# Recognition of a helical face of Alba by an antibody Fv

## The site and the starting binder

A binding site that mixes hydrophobic and charged side chains makes competing demands. Its nonpolar surface rewards burial, while its polar groups resist losing water unless they are offered suitable partners. This was the problem posed by a largely helical face of Alba, a DNA/RNA-binding protein from the TACK group of archaea. All structures and changes in binding described here came from computation, not measurement.

Target sequence: MSKANKKTEEENVAEQKEAAPSAPQKKSEPNVIYIGKKGVMAYVLSAVLQLSQSPFVVLKSRGRAISKAVDVSQVLINRFGDGKYFVKEVNLGTETLQAPDGTSRNVSTIDIVVSKKA

Starting Fv: VH: QVQLVQSGPEVKKPGTSMKISCKASGFIFALYLIQWVRQARGQRLEWIGWIIPRIGKTNYAQKFQERVTITRDMSTSTAYMELSSLRSEDTAVYYCAAESMGPEDEFYWGQGTLVTVSS VL: DIQMTQSPSSLSASVGDRVTITCRASQSVLIFLNWYQQKPGRAPKLLIYAASNLESGVPSRFSGSGSGTDFTLTISSLQPEDFATYYCQQLLYTPFTFGQGTKLEIK

Co-folded model of the target and the binder:
Amino acid sequence: MSKANKKTEEENVAEQKEAAPSAPQKKSEPNVIYIGKKGVMAYVLSAVLQLSQSPFVVLKSRGRAISKAVDVSQVLINRFGDGKYFVKEVNLGTETLQAPDGTSRNVSTIDIVVSKKA
Amino acid sequence: QVQLVQSGPEVKKPGTSMKISCKASGFIFALYLIQWVRQARGQRLEWIGWIIPRIGKTNYAQKFQERVTITRDMSTSTAYMELSSLRSEDTAVYYCAAESMGPEDEFYWGQGTLVTVSS
Amino acid sequence: DIQMTQSPSSLSASVGDRVTITCRASQSVLIFLNWYQQKPGRAPKLLIYAASNLESGVPSRFSGSGSGTDFTLTISSLQPEDFATYYCQQLLYTPFTFGQGTKLEIK
């Protein structure tokens, strides 16, 4: 993925276009960041902002995005945590998804809880 | 056109301070991590610190912790690095660099600022 | 602090040669390693980010590989404009340390 000429617009558009123009009310979980197709640093910025206002953040992802969620947690802690962030909890799981062709697929999931030290 | 433009070269006496500006244009300043690096003649690049302009949070290498201050002005999209109690070994080219924290993967370097510390 | 050690420190090569430069971190930095090219009197130029991703506008003869502690920059067929000093930098742990550099000279 090229930095200078790569537009995250396609990734954002794919995620955003699944929402209607007057977007359905999305359930907002104030301490949760869903890891998708954006670059690692975009999610890290969101997490840094969340941790400036709250004692923890949850990074949620599935399938091929799991590696990215782990990377986000490590950049967050080591680059921006100043020794004060840590992984409090990791929950692994399985989710059943419906494919567009009507078949079901199981996909691995991860929840990573990053907390501030007291 | 995306660019980082740094202030011009400086000649300073030991014991004084210097302050370099780094003006960003052509990109959204609030979505970048601004880093400062220096390079003395014939030496490796040495990392000084970063600032997250959106919230003003900074981190400094321990070597510089007591002498460096990194700031920014959001209205002018400019970062600053000030180094106090200058010594001759602070003679170097100082660079700012911008690393995207937004949706685009971008990394830019300023042109460098030569700071010479001599009596 | 993470020490970054490049090998070799200098290298003489001819146009058309394949060149390999290595970078070793004193502990794992995962994939968070950049490669830069620097010509005298110029700012560094990003070549490779996140260990293996080619920066836009950089020729495809440049490639990067590795993860953890051992990383490699490869130039598959040297061109005259490739004679420069090359640096690696880890970007996982502050301070974001650089290797000592590899000076690539014309033979």

Residues are numbered sequentially along each chain rather than by an antibody convention. The prefixes H: and L: mark the binder's heavy and light chains, and residues without a prefix belong to the target.

In the starting model, the heavy chain covered M41, L45, L49 and F80, and the light chain lay along D71, Q74, V75 and N78. Both reached R79, which formed a salt bridge with H:E99. Each round edited the best design so far, termed the incumbent, and was judged against it.

## CDR-L2 and the target's N-terminus

Round 1 changed S to R at position L:56, where the serine had grazed S2. Relative to the incumbent, the predicted interaction was neither stronger nor weaker. The arginine found no steady partner, the pose shifted, and the framework residue L:Y49 lost its contact with K3. That contact apparently contributed little, and the starting design remained the incumbent.

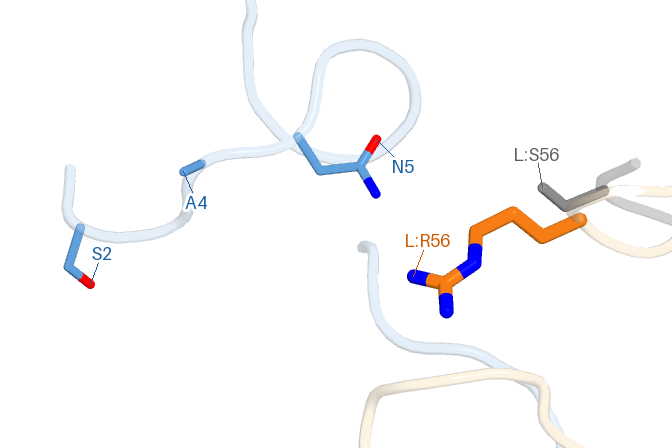
The S to R edit at L:56 near S2, A4 and N5, with the old side chain in gray, the new one in orange and target residues in blue. Only one of the repeated predictions is pictured each time, with dashes for its possible hydrogen bonds; the description keeps to bonds found in a majority of the models.

Round 2 changed E to N at position L:55, which had only brushed K3. In silico, the edit left affinity essentially unaltered, and it was not kept. The asparagine made no lasting contact, and L:Y49 again left K3 as the pose moved. The glutamate had probably engaged the lysine too loosely for its charge to matter.

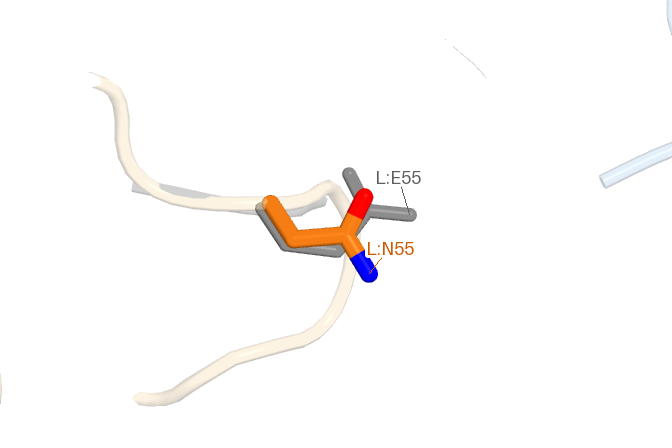
The E to N edit at L:55, with the old binder laid onto the new pose and no target residue near enough to be drawn.

## The loops against the helices

Round 3 combined L to F at position H:33 with I to F at position H:55. The leucine had rested on F80, and the isoleucine had skimmed V48 and L49. The variant's affinity was estimated to be lower than the incumbent's, and both edits were dropped. H:F33 still met F80, and H:F55 lay against L45, V48 and L49, but the pose shifted and H:K57 lost its hydrogen bond to the F80 backbone. One or both rings may have been too bulky to fit without displacing the binder.

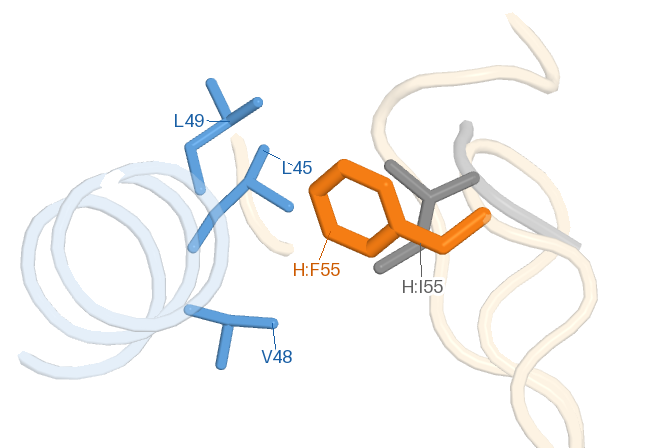
The I to F edit at H:55, shown with L45, V48 and L49.

Round 4 paired D to I at position H:105 with L to D at position L:92. The aspartate had contacted K3, while the leucine had covered Q74, V75 and N78 and formed a backbone hydrogen bond with R79. The modelled complex appeared far less stable than the incumbent, and the pair was rejected. H:I105 had no steady contact, and L:D92 retained only N78, to which it hydrogen-bonded. Placing a carboxylate against a partly nonpolar surface was plausibly costly, although the heavy-chain edit could equally have contributed.

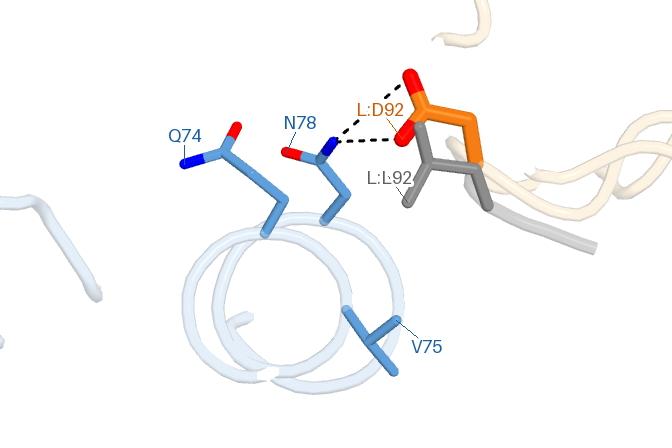
The L to D edit at L:92, shown with Q74, V75 and N78.

Round 5 changed P to L at position H:53 and T to N at position L:94. The proline had made no steady target contact, and the threonine had lightly touched N78 and R79. Together the edits were predicted to boost binding, and this variant became the incumbent. Neither new residue held a steady contact in this model. Elsewhere, H:E99 gained contact with M41, while L:Y49 left K3 and L:L91 lost its backbone hydrogen bond to R79. These contacts did not explain the gain, and neither edit could be credited alone.

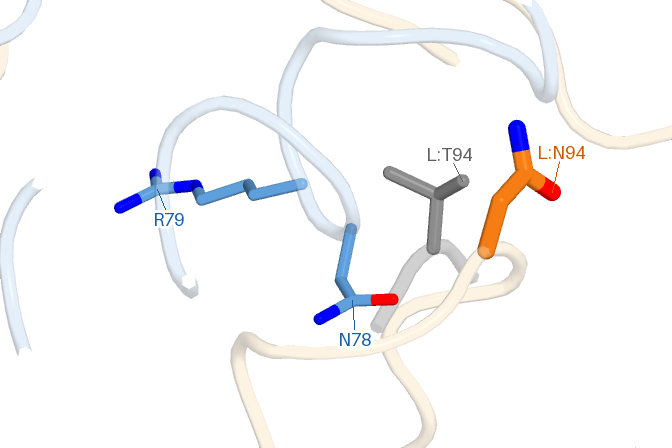
The T to N edit at L:94, shown with N78 and R79.

Round 6 changed M to L at position H:101, where the methionine had spanned M41, L45 and F80. The computed interaction was weaker than the incumbent's, so methionine stayed. Leucine kept M41 and L45 but no longer reached F80, and H:E99 lost contact with M41. A long, flexible, unbranched side chain probably bridged the two helices in a way that the shorter, branched leucine could not.

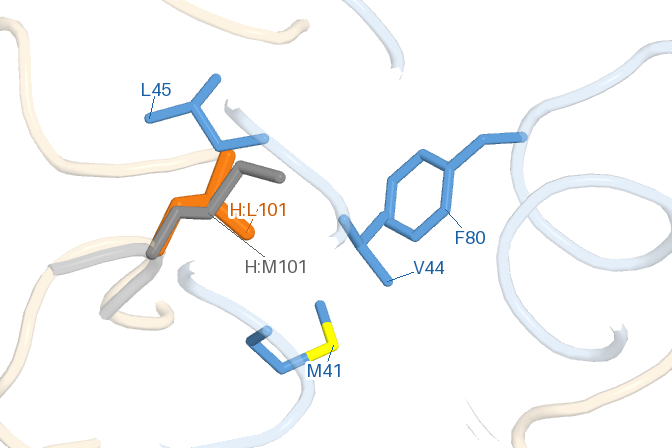
The M to L edit at H:101, shown with M41, V44, L45 and F80.

## The light chain along Q74 and N78

Round 7 changed L to I at position L:30, which had leaned on Q74. In silico, affinity was about the same, and the edit was set aside. Isoleucine preserved the Q74 contact despite a shift in pose, suggesting that the position of the branch mattered little here.

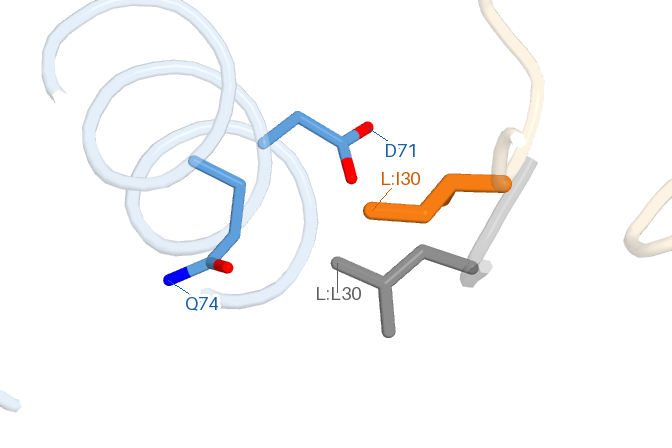
The L to I edit at L:30, shown with D71 and Q74.

Round 8 changed Y to W at position L:93, where the tyrosine had lain against N78. The estimated affinity was close to that of the incumbent, which was retained. Tryptophan met the same asparagine and nothing further, so its larger ring apparently found no additional surface to use.

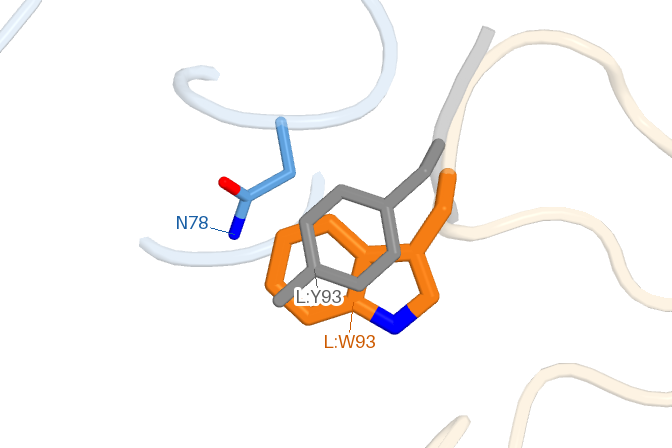
The Y to W edit at L:93, shown with N78.

Round 9 changed L to Y at position L:92. In this incumbent, the leucine had contacted N78 and made the backbone hydrogen bond with R79. The modelled complex appeared about as stable as before, and the edit was not adopted. Tyrosine kept N78 but not the hydrogen bond. H:N59 gained contact with D82, whereas H:K57 lost its bond to the F80 backbone, L:F32 left D71 and L:Y93 left N78. The interface seemed able to rearrange around a large neutral residue at little net cost.

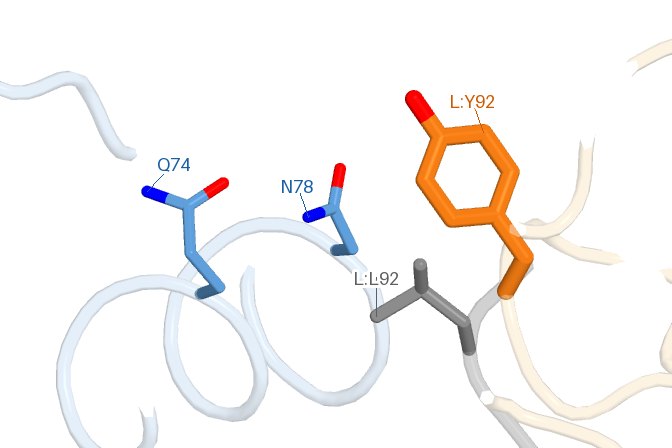
The L to Y edit at L:92, shown with Q74 and N78.

## The heavy chain from K38 to L49

Round 10 combined R to A at position H:54 with G to M at position H:102. The arginine had lain across L49, and the glycine had just reached A42. The pair was predicted to reduce binding sharply and was discarded. H:A54 made no steady contact, and although H:M102 met K38 and A42, the pose shifted and H:E99 parted from M41. Uncovering L49, crowding or stiffening CDR-H3 by replacing its glycine, or both could have been responsible.

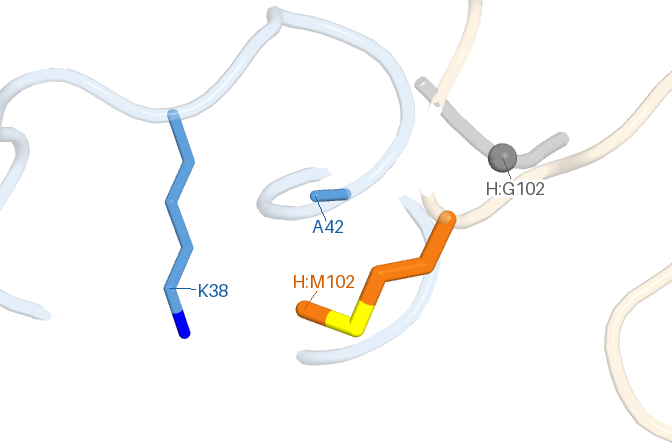
The G to M edit at H:102, shown with K38 and A42.

## The surroundings of R79

Round 11 changed F to L at position L:96, where the ring had pressed against R79. The predicted interaction was stronger than the incumbent's, and the edit was carried forward. Leucine still contacted R79, but in a shifted pose. H:K57 exchanged a hydrogen bond to Y85 for a salt bridge with D82, H:P103 formed a backbone hydrogen bond with G39, and L:L92 regained Q74, while H:E99 lost M41. The smaller side chain probably let the Fv settle more favorably, since the new contacts all arose at other positions.

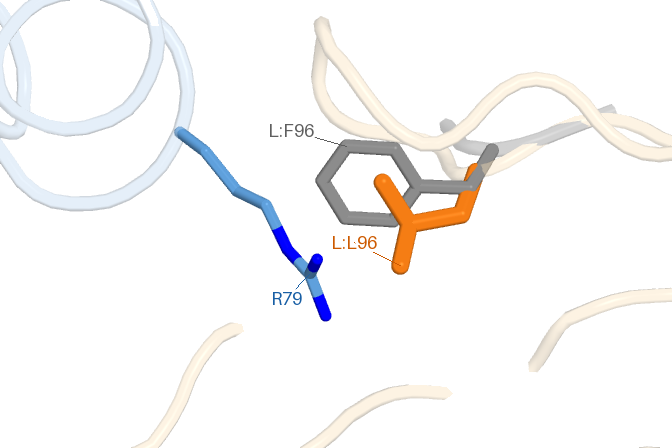
The F to L edit at L:96 beside R79, with the old binder laid onto the new pose.

Round 12 paired G to A at position H:26, which had no steady target contact, with Y to T at position L:93, which had rested on N78. In silico, the pair did not appreciably alter affinity, and neither edit was kept. The alanine stayed clear of the target, and threonine only grazed N78. Taken with round 8, this suggested that side-chain size at L:93 was of little consequence.

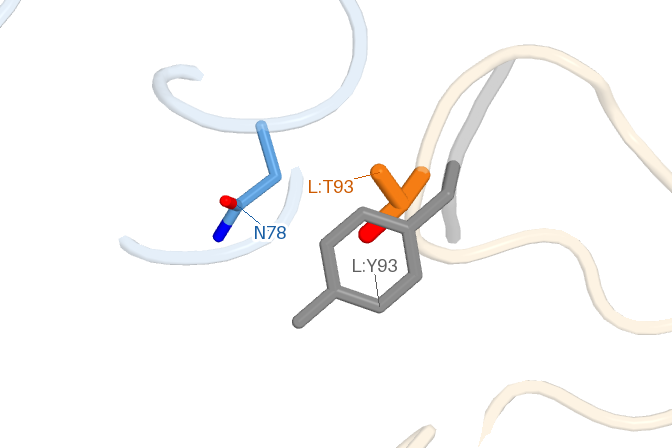
The Y to T edit at L:93, shown with N78.

Round 13 changed W to Q at position H:50, where the indole had contacted F80. The variant's estimated affinity was similar to the incumbent's, so tryptophan remained. Glutamine kept the F80 contact and hydrogen-bonded to both the side chain and the backbone of R79. As the pose moved, H:I52 and H:K57 reached V48, and H:N59 bonded to the F80 backbone. However, the D82 salt bridge, the G39 hydrogen bond and a bond from L:N94 to the R79 backbone were lost. One polar network had apparently replaced another of similar worth.

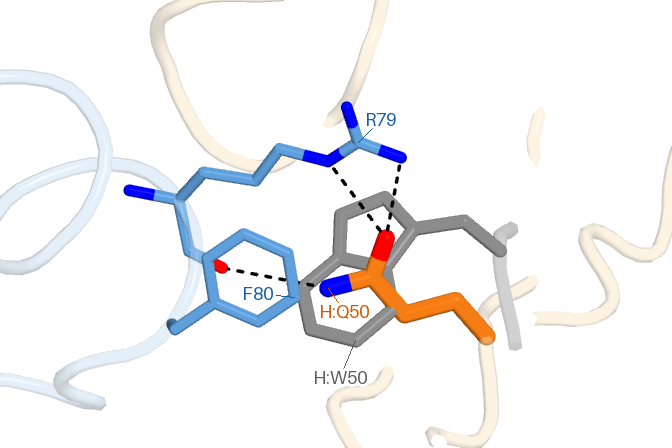
The W to Q edit at H:50, shown with R79 and F80.

Round 14 combined L to I at position L:91 with L to Q at position L:92. The first leucine had skimmed R79, and the second had covered Q74, V75 and N78. The modelled complex appeared as stable as the incumbent, which stood. L:I91 lightly touched V75 and R79, and L:Q92 brushed Q74, V75, N78 and R79. Elsewhere, H:W50 gained R79, and H:I28 formed a backbone hydrogen bond with N5. These gains may have offset the looser fit, and L:92 evidently did not have to be hydrophobic.

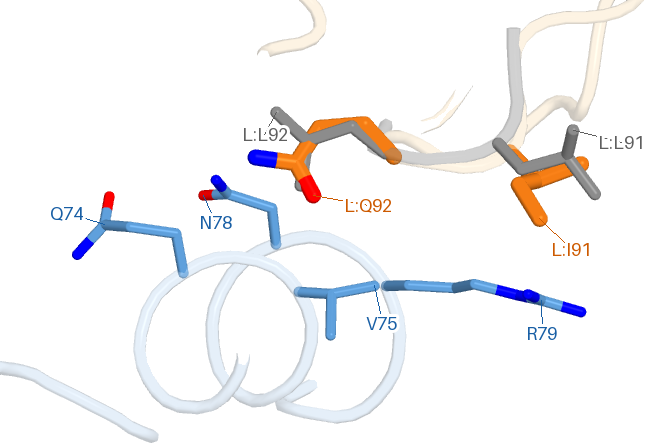
The L to I edit at L:91 and the L to Q edit at L:92, shown with Q74, V75, N78 and R79.

## The outer edge of CDR-H1

Round 15 changed I to K at position H:28, which had marginally contacted K6. The edit was predicted to leave binding unchanged and was not retained. The lysine had no steady partner and could presumably remain solvated, away from the target's own lysines.

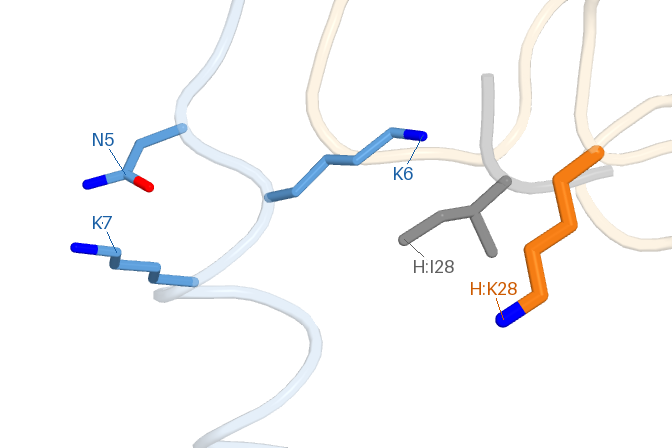
The I to K edit at H:28, shown with N5, K6 and K7.

## The assembled interface

The best design was that of round 11, carrying P to L at position H:53, T to N at position L:94 and F to L at position L:96. Its predicted binding was far better than that of the starting Fv, and its interface was modelled with confidence.

Final Fv: VH: QVQLVQSGPEVKKPGTSMKISCKASGFIFALYLIQWVRQARGQRLEWIGWIILRIGKTNYAQKFQERVTITRDMSTSTAYMELSSLRSEDTAVYYCAAESMGPEDEFYWGQGTLVTVSS VL: DIQMTQSPSSLSASVGDRVTITCRASQSVLIFLNWYQQKPGRAPKLLIYAASNLESGVPSRFSGSGSGTDFTLTISSLQPEDFATYYCQQLLYNPLTFGQGTKLEIK

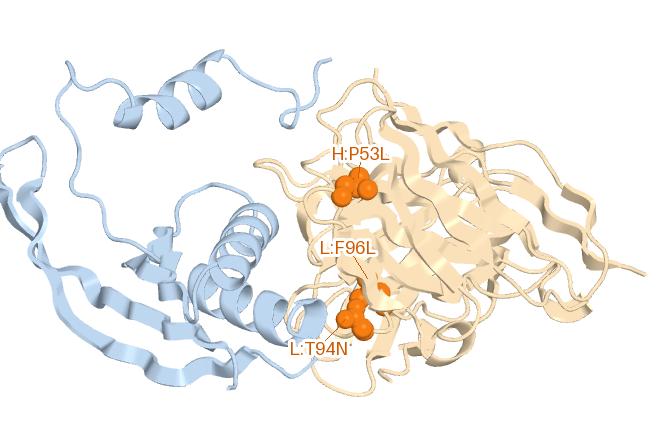
The whole final complex, with the target in pale blue, the binder in pale orange and the side chains that differ from the start as orange spheres.

The predictions favored an interface centered on R79 and F80. Around F80 lay H:L33, H:W50, H:I52 and H:M101, the last also covering M41 and L45. A long, flexible, nonpolar side chain was preferred at H:101, whereas H:50 accepted glutamine as well as tryptophan. R79 was served by the negative charge of H:E99, a backbone-directed hydrogen bond from L:N94, and a modest aliphatic residue at L:96, where leucine surpassed phenylalanine.

Around this core, the favored design placed the positive charge of H:K57 at D82, the long H:R54 over L49, the backbone of H:P103 against G39, and the ring of L:F32 on V40, D71 and V75. L:30, L:92 and L:93 tolerated several neutral side chains, and edits facing the N-terminus in CDR-L2 and CDR-H1 offered no predicted benefit.

The models argued against leucine at H:101 and against three combinations whose members were never separated: phenylalanines at H:33 and H:55, aspartate at L:92 with isoleucine at H:105, and alanine at H:54 with methionine at H:102. Overall, they favored side chains that let the Fv seat well across both helices over those that merely added local bulk.